# A helical minibinder for a Treponema Se/S carrier-like protein

The starting design is an 85-residue minibinder that lays its first two helices against a putative Se/S carrier protein-like domain-containing protein from Treponema. All structures and effects described here come from a predictive model, and real binding may differ.

Target sequence: MKEYLITFHTHYDSLVCMRAVNKTDNAKTGELTAKLVPVPRSVSSSCGTALKLIFKEGLAFDKDYFSQFDYDAFYYLSEDGKYVEV

Starting binder sequence: NPVELSFEEMKELVKEFIEQMAAEAAEDEEGYETIRKQLYELIEELRERVGDPSPEAIEEIYALAEEYFESVIEEAREEREEEEQ

Predicted starting complex, target first:
Amino acid sequence: MKEYLITFHTHYDSLVCMRAVNKTDNAKTGELTAKLVPVPRSVSSSCGTALKLIFKEGLAFDKDYFSQFDYDAFYYLSEDGKYVEV
Amino acid sequence: NPVELSFEEMKELVKEFIEQMAAEAAEDEEGYETIRKQLYELIEELRERVGDPSPEAIEEIYALAEEYFESVIEEAREEREEEEQ
């Protein structure tokens, strides 16, 4: 499993992105899971909303797909349990 | 250019946010207070995108949010307790 976290400027922007991701073929098959979470404190001290993405092993991550959304930053969850900006 | 939302779309977004955050809000008091704050921030964001809602409509969305938020959290807590038994 590969985990990514997307941060946004507004709560509304996170919902827009999550709805779009849930319409993809990968989400409909369960190969990609999207869930809203509060921004982890290790990433930011602000009270924001983030989108957690979980990819099944072997599924390609396409960051360019997300350029259509008004996101703030992208993070990869390393094996050490730390978010690394990508 | 902002997208204009109907009042019904606003209600659906509020409910979806609550459903998505229910587990975090049900985990402990800190999670509850954090998500509750975010919920009200979302409502204010959505008001800017809905054309001039009446005072009555605004009262309705806050009442719906409070009622639904508490209901979903209570259900999440009950499910957690049942799984632990």

Helix 1 of the binder runs from a target helix bearing Y12, L15, M18 and R19 to a target strand bearing L36, V37 and P38. Helix 2 lies mainly against target T10, H11 and Y12. Below, target residues are labelled as such, and all others belong to the binder. Each variant is built on and compared with the working design, the best one so far.

## Polar contacts and helix 2

The first variant, E30R, reverses the charge of a glutamate that forms a salt bridge with target R41. The predicted effect is neutral, and the starting design is kept. The new arginine sits near the like charge of target R41, while E12 gains a salt bridge with target R19. Either the original ion pair is worth little or the new one makes up for it.

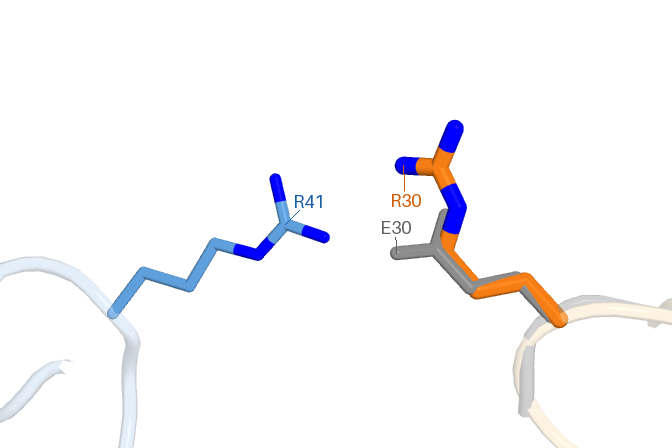
E30R beside target R41, with the old side chain in gray, the new one in orange and the target in blue. Throughout, dashed lines are the polar contacts of just the one model drawn; the text counts only contacts that most of the models share.

Q20R, E24R, E45M and R49V alter both helices. Q20 lies against target M18 and L36 and hydrogen-bonds to the target strand, and E24 touches target P38. E45 hydrogen-bonds to the backbone of target H11 and Y12, and R49 rests against target Y12. The calculation strongly disfavors this variant and cannot place it reliably. Methionine cannot replace the hydrogen bonds of E45, which is one possible cause among the four changes.

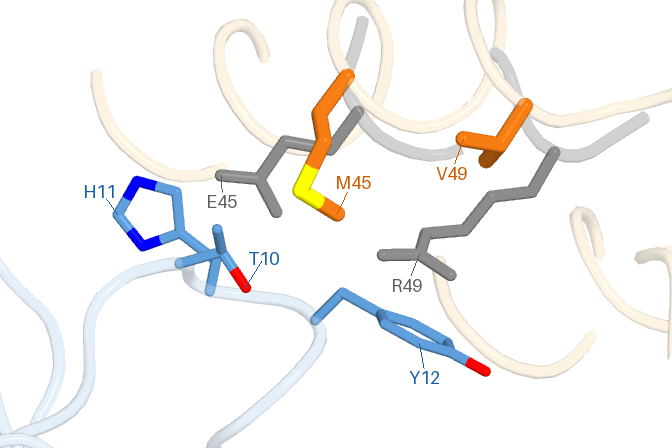
E45M and R49V near target T10, H11 and Y12, overlaid on the working design's pose.

K37R, E41Q, L46I and R49H all fall in helix 2. K37 grazes target C47, E41 hydrogen-bonds to target H11, and L46 and R49 flank target Y12. The variant ranks worse. Most of these contacts survive, but I46 hardly reaches the tyrosine, and Q38 loses its hydrogen bond to the backbone of target G48. Looser packing may outweigh the conservative chemistry.

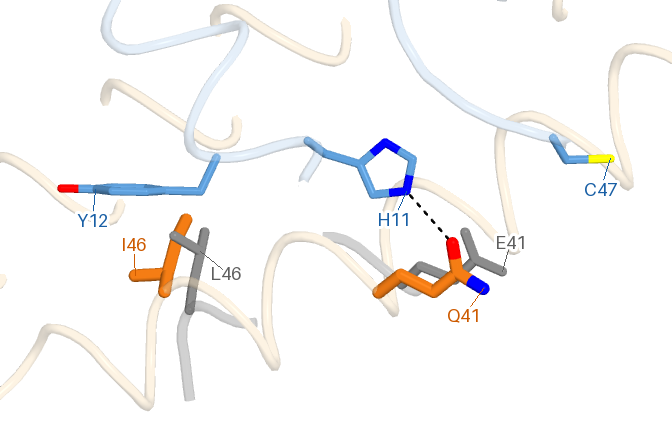
E41Q and L46I with target H11, Y12 and C47.

The next variant combines E30S, E41Q, L42V and E45Q. It changes the glutamates facing target R41, H11 and the nearby backbone, along with the leucine nestled among target H11, Y12 and L15. The modelled interaction gets much weaker. Q41 and Q45 keep their hydrogen bonds, but S30 makes no lasting contact and V42 reaches only target H11. L13 also loses target Y12, and E16 its salt bridge to target R19. The shorter valine may leave a hydrophobic gap, although it is not tested alone.

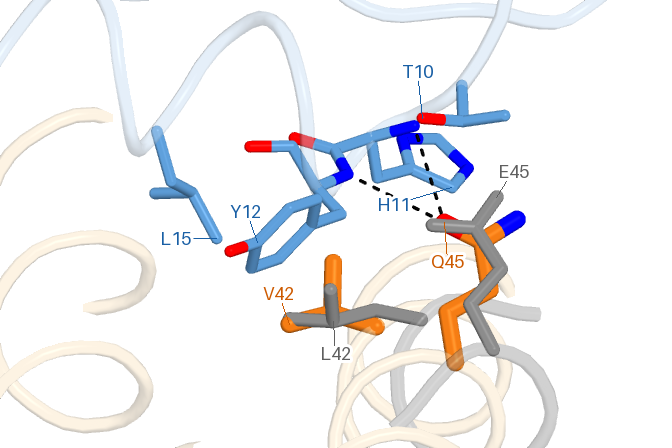
E45Q and L42V with target T10, H11, Y12 and L15.

## The target strand and the surface around target L15

E24F puts an aromatic ring in place of the glutamate beside target P38. The variant is predicted to bind more tightly and becomes the working design. F24 covers both target V37 and P38, nonpolar side chains that probably suit a ring better than a carboxylate. The gain comes even though Q20 loses its backbone hydrogen bond to target K35 and M21 loses contact with target T49.

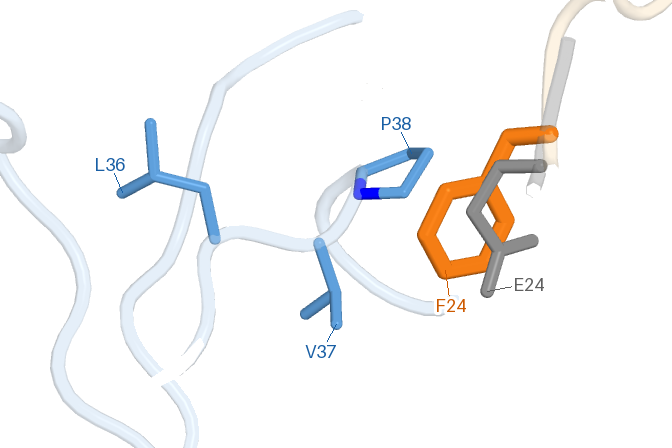
E24F beside target L36, V37 and P38.

E16H, Q20E, Q38K and L42V come next. E16 pairs with target R19, Q20 and Q38 hydrogen-bond to the backbone of target L36 and G48 respectively, and L42 meets target H11, Y12 and L15. The predicted effect is strongly negative. E20 and K38 preserve the earlier contacts, but H16 lacks the salt bridge and V42 again reaches only target H11. L5 now touches target Y12, while L13 no longer does. Both valine variants thus lose similar contacts, which casts suspicion on position 42 without isolating it.

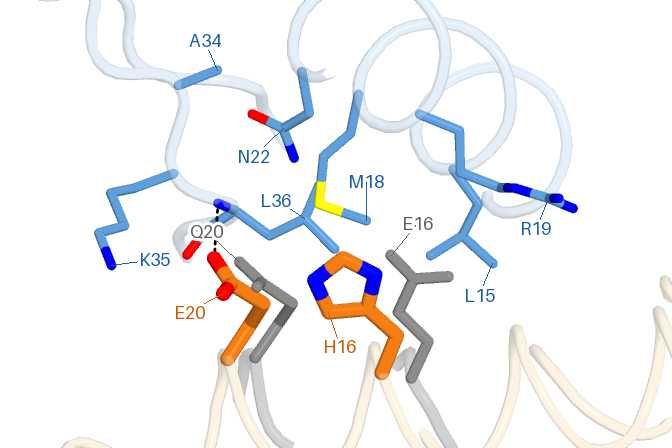
Q20E and E16H near target L15, M18, R19, K35 and L36.

L42Y alone enlarges the leucine that sits among target H11, Y12 and L15. This variant ranks far worse. The tyrosine keeps the same neighbors and E16 adds packing against target R19, yet L13 is again parted from target Y12. The site seems sensitive to shape, and a bulky, rigid ring may keep the surrounding side chains from settling.

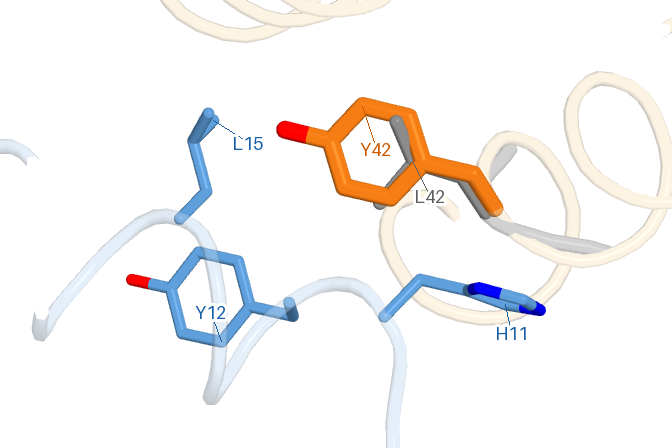
L42Y among target H11, Y12 and L15.

L13I, Q20R, M21S and L46F are introduced together. L13 contacts target Y12, L15 and R19, and L46 also meets target Y12. Q20 and M21 lie along the target strand, with M21 spanning L36, V37 and P38. The variant is disfavored by the calculation, and the binder shifts. I13 moves to target M18 and F46 to target H11 and L15. S21 retains only target P38, and R20 approaches the like-charged target K35. New contacts from V3 and E4 apparently fail to offset those lost by E16 and F17.

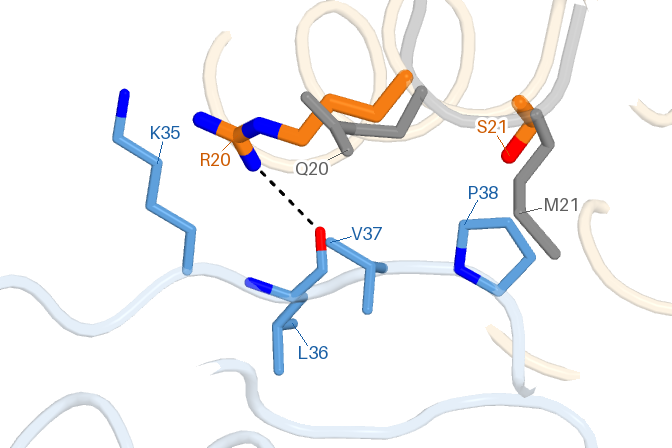
Q20R and M21S along target K35, L36, V37 and P38, with the working design overlaid on the variant's pose.

## Both helices around the target helix

R49I replaces the arginine resting against target Y12. The ranking is essentially unchanged, so R49 stays. Isoleucine touches the same ring, suggesting that this position supplies mainly a hydrocarbon surface and that its charge matters little.

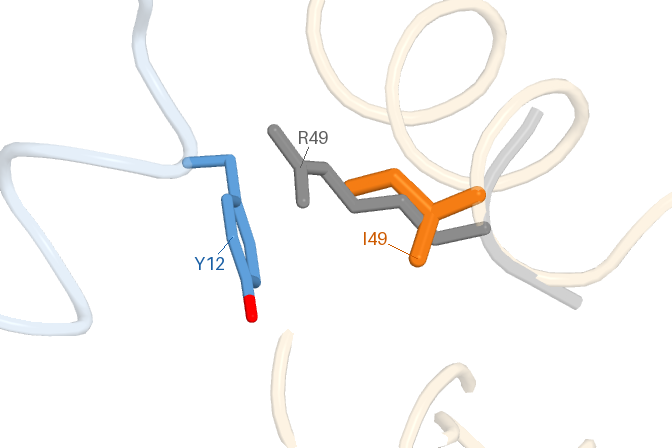
R49I against target Y12.

Another variant carries F17Y, Q38N, E45Q and Y68H. F17 touches target L15, and Q38 contacts target H11 and the backbone of target G48. E45 hydrogen-bonds to the backbone of target H11 and Y12, while Y68, in helix 3, has no persistent target contact. The modelled interaction gets stronger, and all four substitutions enter the working design.

Y17 keeps target L15, extends to target L36 and T49, and hydrogen-bonds to that threonine. N38 stays against target H11 but gives up the bond to target G48. Q45 preserves the glutamate's contacts, H68 remains out of contact, and E16 adds packing against target R19. The tyrosine is an attractive explanation because it combines packing with a polar bond, but its share cannot be separated from the rest.

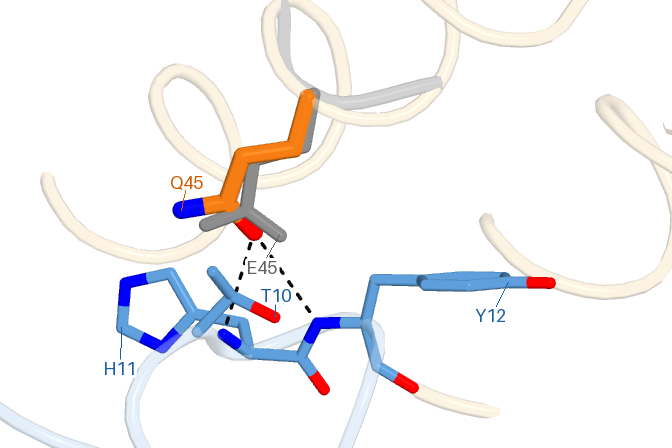
E45Q beside target T10, H11 and Y12.

E12D shortens a glutamate that only brushes target R19. The predicted effect is negligible, and the substitution is not kept. Aspartate makes the same marginal contact, and L5 comes against target Y12 without evident benefit. Position 12 appears to be peripheral.

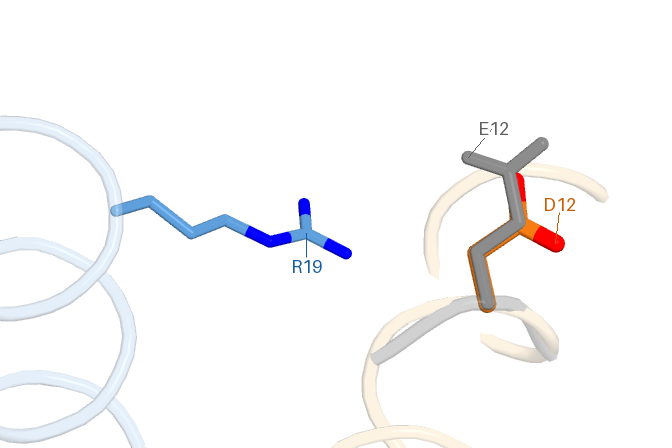
E12D near target R19.

L13I, E16I, F24W and I35M form the next combination. L13 meets target Y12, L15 and R19, and E16 lies against target M18 while pairing with target R19. F24 covers target V37 and P38, and I35 just reaches that proline. The variant is predicted to bind more weakly. W24 keeps the phenylalanine's contacts, M35 engages target P38 more fully, and L5 touches target Y12. However, I13 and I16 contact only target L15. Losing the salt bridge and the packing along the target helix probably outweighs the additions.

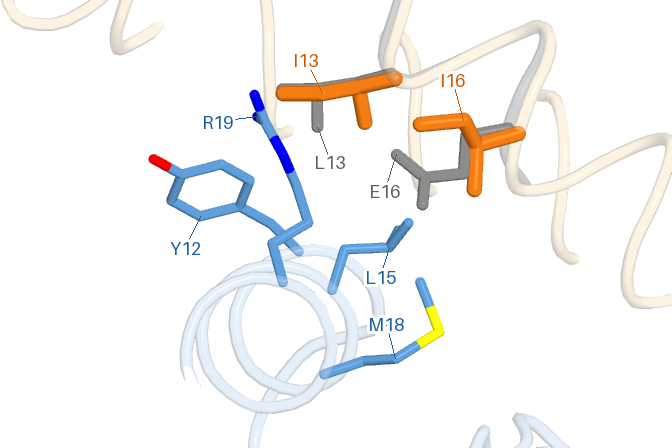
L13I and E16I facing target Y12, L15, M18 and R19.

E16H, Y17Q, M21E and Q45S change the partner of target R19, the tyrosine bonded to target T49, the methionine on the target strand and the glutamine bonded to the backbone of target H11 and Y12. The result ranks much worse, with no dependable binding geometry. The set removes an aromatic ring, places a charge where the target is nonpolar and shortens a hydrogen-bonding side chain. Any of these could contribute, as could the loss of the acid at position 16.

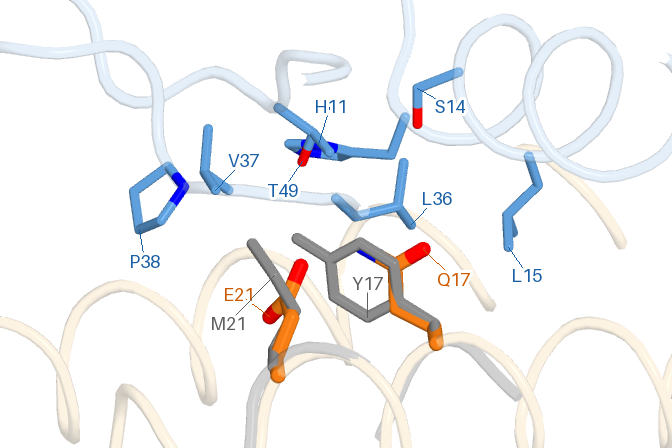
Y17Q and M21E near target L15, L36, V37, P38 and T49, overlaid on the working design's pose.

L42F returns to the leucine among target H11, Y12 and L15. The predicted effect is negative. Phenylalanine retains those neighbors and E16 gains target L15, but L13 loses target Y12 and Y17 loses target L15. Since this ring has no hydroxyl, polarity alone is unlikely to explain the earlier tyrosine result. Every replacement tried here, smaller or larger, coincides with L13 leaving target Y12, suggesting that leucine's shape lets its neighbors pack well.

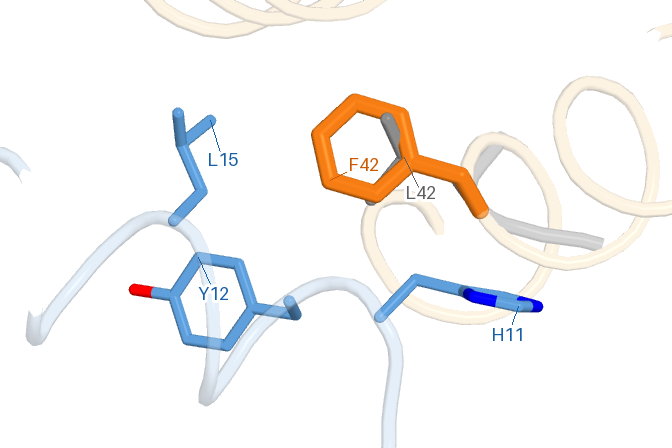
L42F among target H11, Y12 and L15.

## Near target C47 and R19

N38M lengthens the side chain that rests against target H11. The calculation shows no clear preference, and N38 is retained. Methionine reaches on to target C47, G48 and T49, while E16 loses some packing against target R19. A wider contact surface does not necessarily improve the prediction.

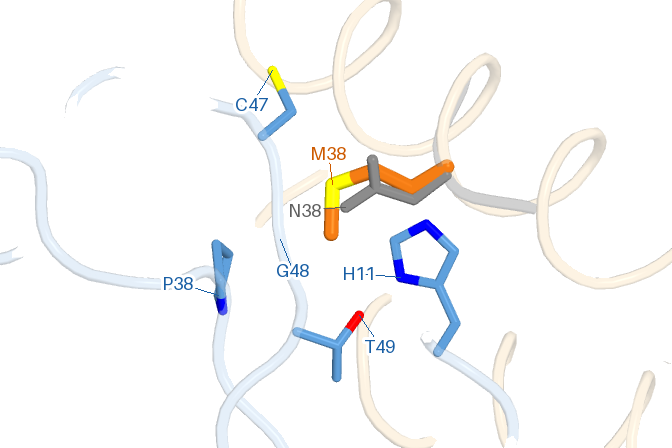
N38M with target H11, P38, C47, G48 and T49.

E16A, Y17H, F24D and N38G alter the residues facing target R19, T49, the V37–P38 pair and H11, respectively. This combination is heavily disfavored by the calculation, which leaves the binder's position uncertain. It removes a salt bridge, shrinks one ring and replaces another with an acid. Glycine may also destabilize helix 2. The separate costs cannot be assigned.

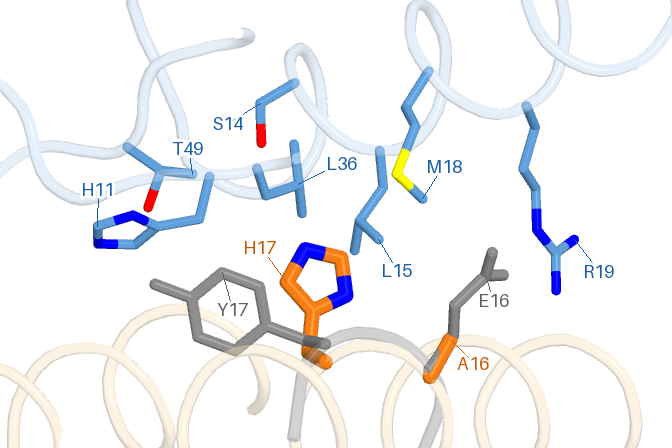
Y17H and E16A near target L15, M18, R19, L36 and T49, overlaid on the working design's pose.

T34L replaces a threonine that touches target C47. The variant ranks about the same and is not carried forward. Leucine adds contact with target P38, but the contacts do not reveal why this brings no gain.

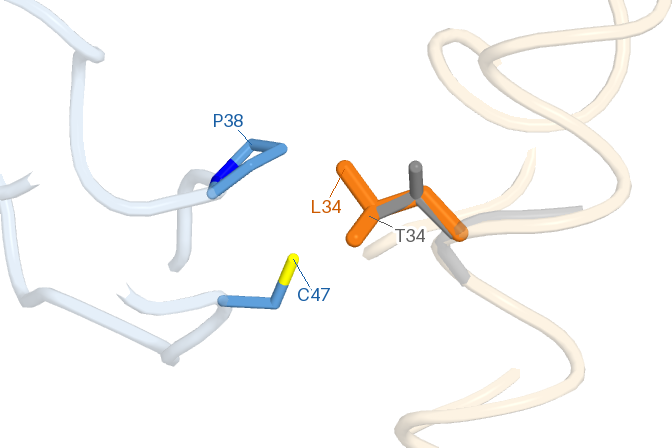
T34L beside target P38 and C47.

E16D shortens the glutamate that lies against target M18 and R19 and forms a salt bridge with the latter. The modelled interaction holds steady, and E16 stays. Aspartate gives up the packing but keeps the ion pair, so charge seems to matter more than length. This fits the poorer predictions for histidine, isoleucine and alanine here, although each came with other substitutions.

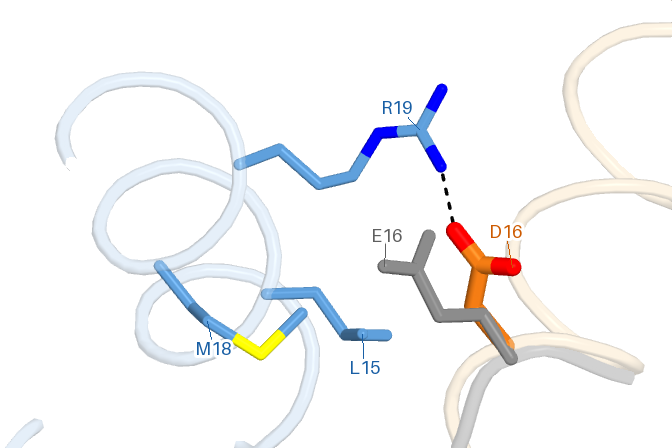
E16D with target L15, M18 and R19.

E12A removes the acid that skims target R19. Predicted binding is little changed, and E12 is kept. Alanine is likewise in only marginal contact, supporting the view that position 12 needs neither length nor charge.

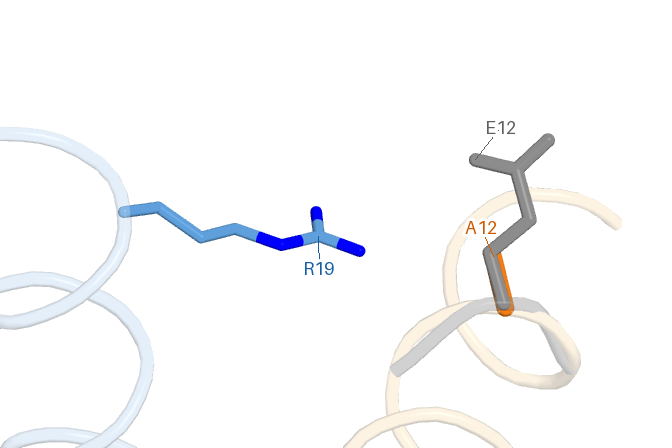
E12A near target R19.

## What the target asks of a binder

The best design overall carries F17Y, E24F, Q38N, E45Q and Y68H. It ranks better than the starting design, and its interface is predicted with confidence.

Final binder sequence: NPVELSFEEMKELVKEYIEQMAAFAAEDEEGYETIRKNLYELIEQLRERVGDPSPEAIEEIYALAEEHFESVIEEAREEREEEEQ

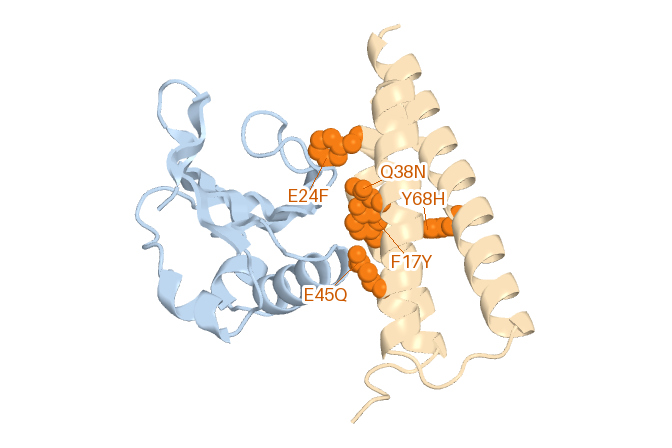
The final complex, with the target in pale blue, the binder in pale orange and the side chains that differ from the start as orange spheres.

The predictions favor a closely fitted hydrophobic center. Leucine at position 42 suits target H11, Y12 and L15, with L13 and L46 supporting the packing around the target tyrosine. Along the target strand, the preferred arrangement has M21 across target L36, V37 and P38, and phenylalanine at position 24, the one substitution that improves the prediction on its own. Tyrosine at position 17 bridges target L15, L36 and T49, though its benefit is seen only in combination.

Around this center, the predictions favor keeping an acid at position 16 for target R19. The best design also retains hydrogen bonds from Q20 to the backbone of target L36, from E41 to target H11, and from position 45, where glutamate or glutamine can serve, to the backbone of target H11 and Y12. Positions 12, 30, 34, 38 and 49 tolerate the single substitutions tried.

The clearest thing to avoid is an aromatic ring at position 42. Combined variants also argue, less directly, against valine there, isoleucine at 13, arginine at 20, and small or charged residues facing the nonpolar target strand. Extra contacts at the rim offer little predicted gain, and do not appear to compensate for disturbed packing around target Y12 and L15.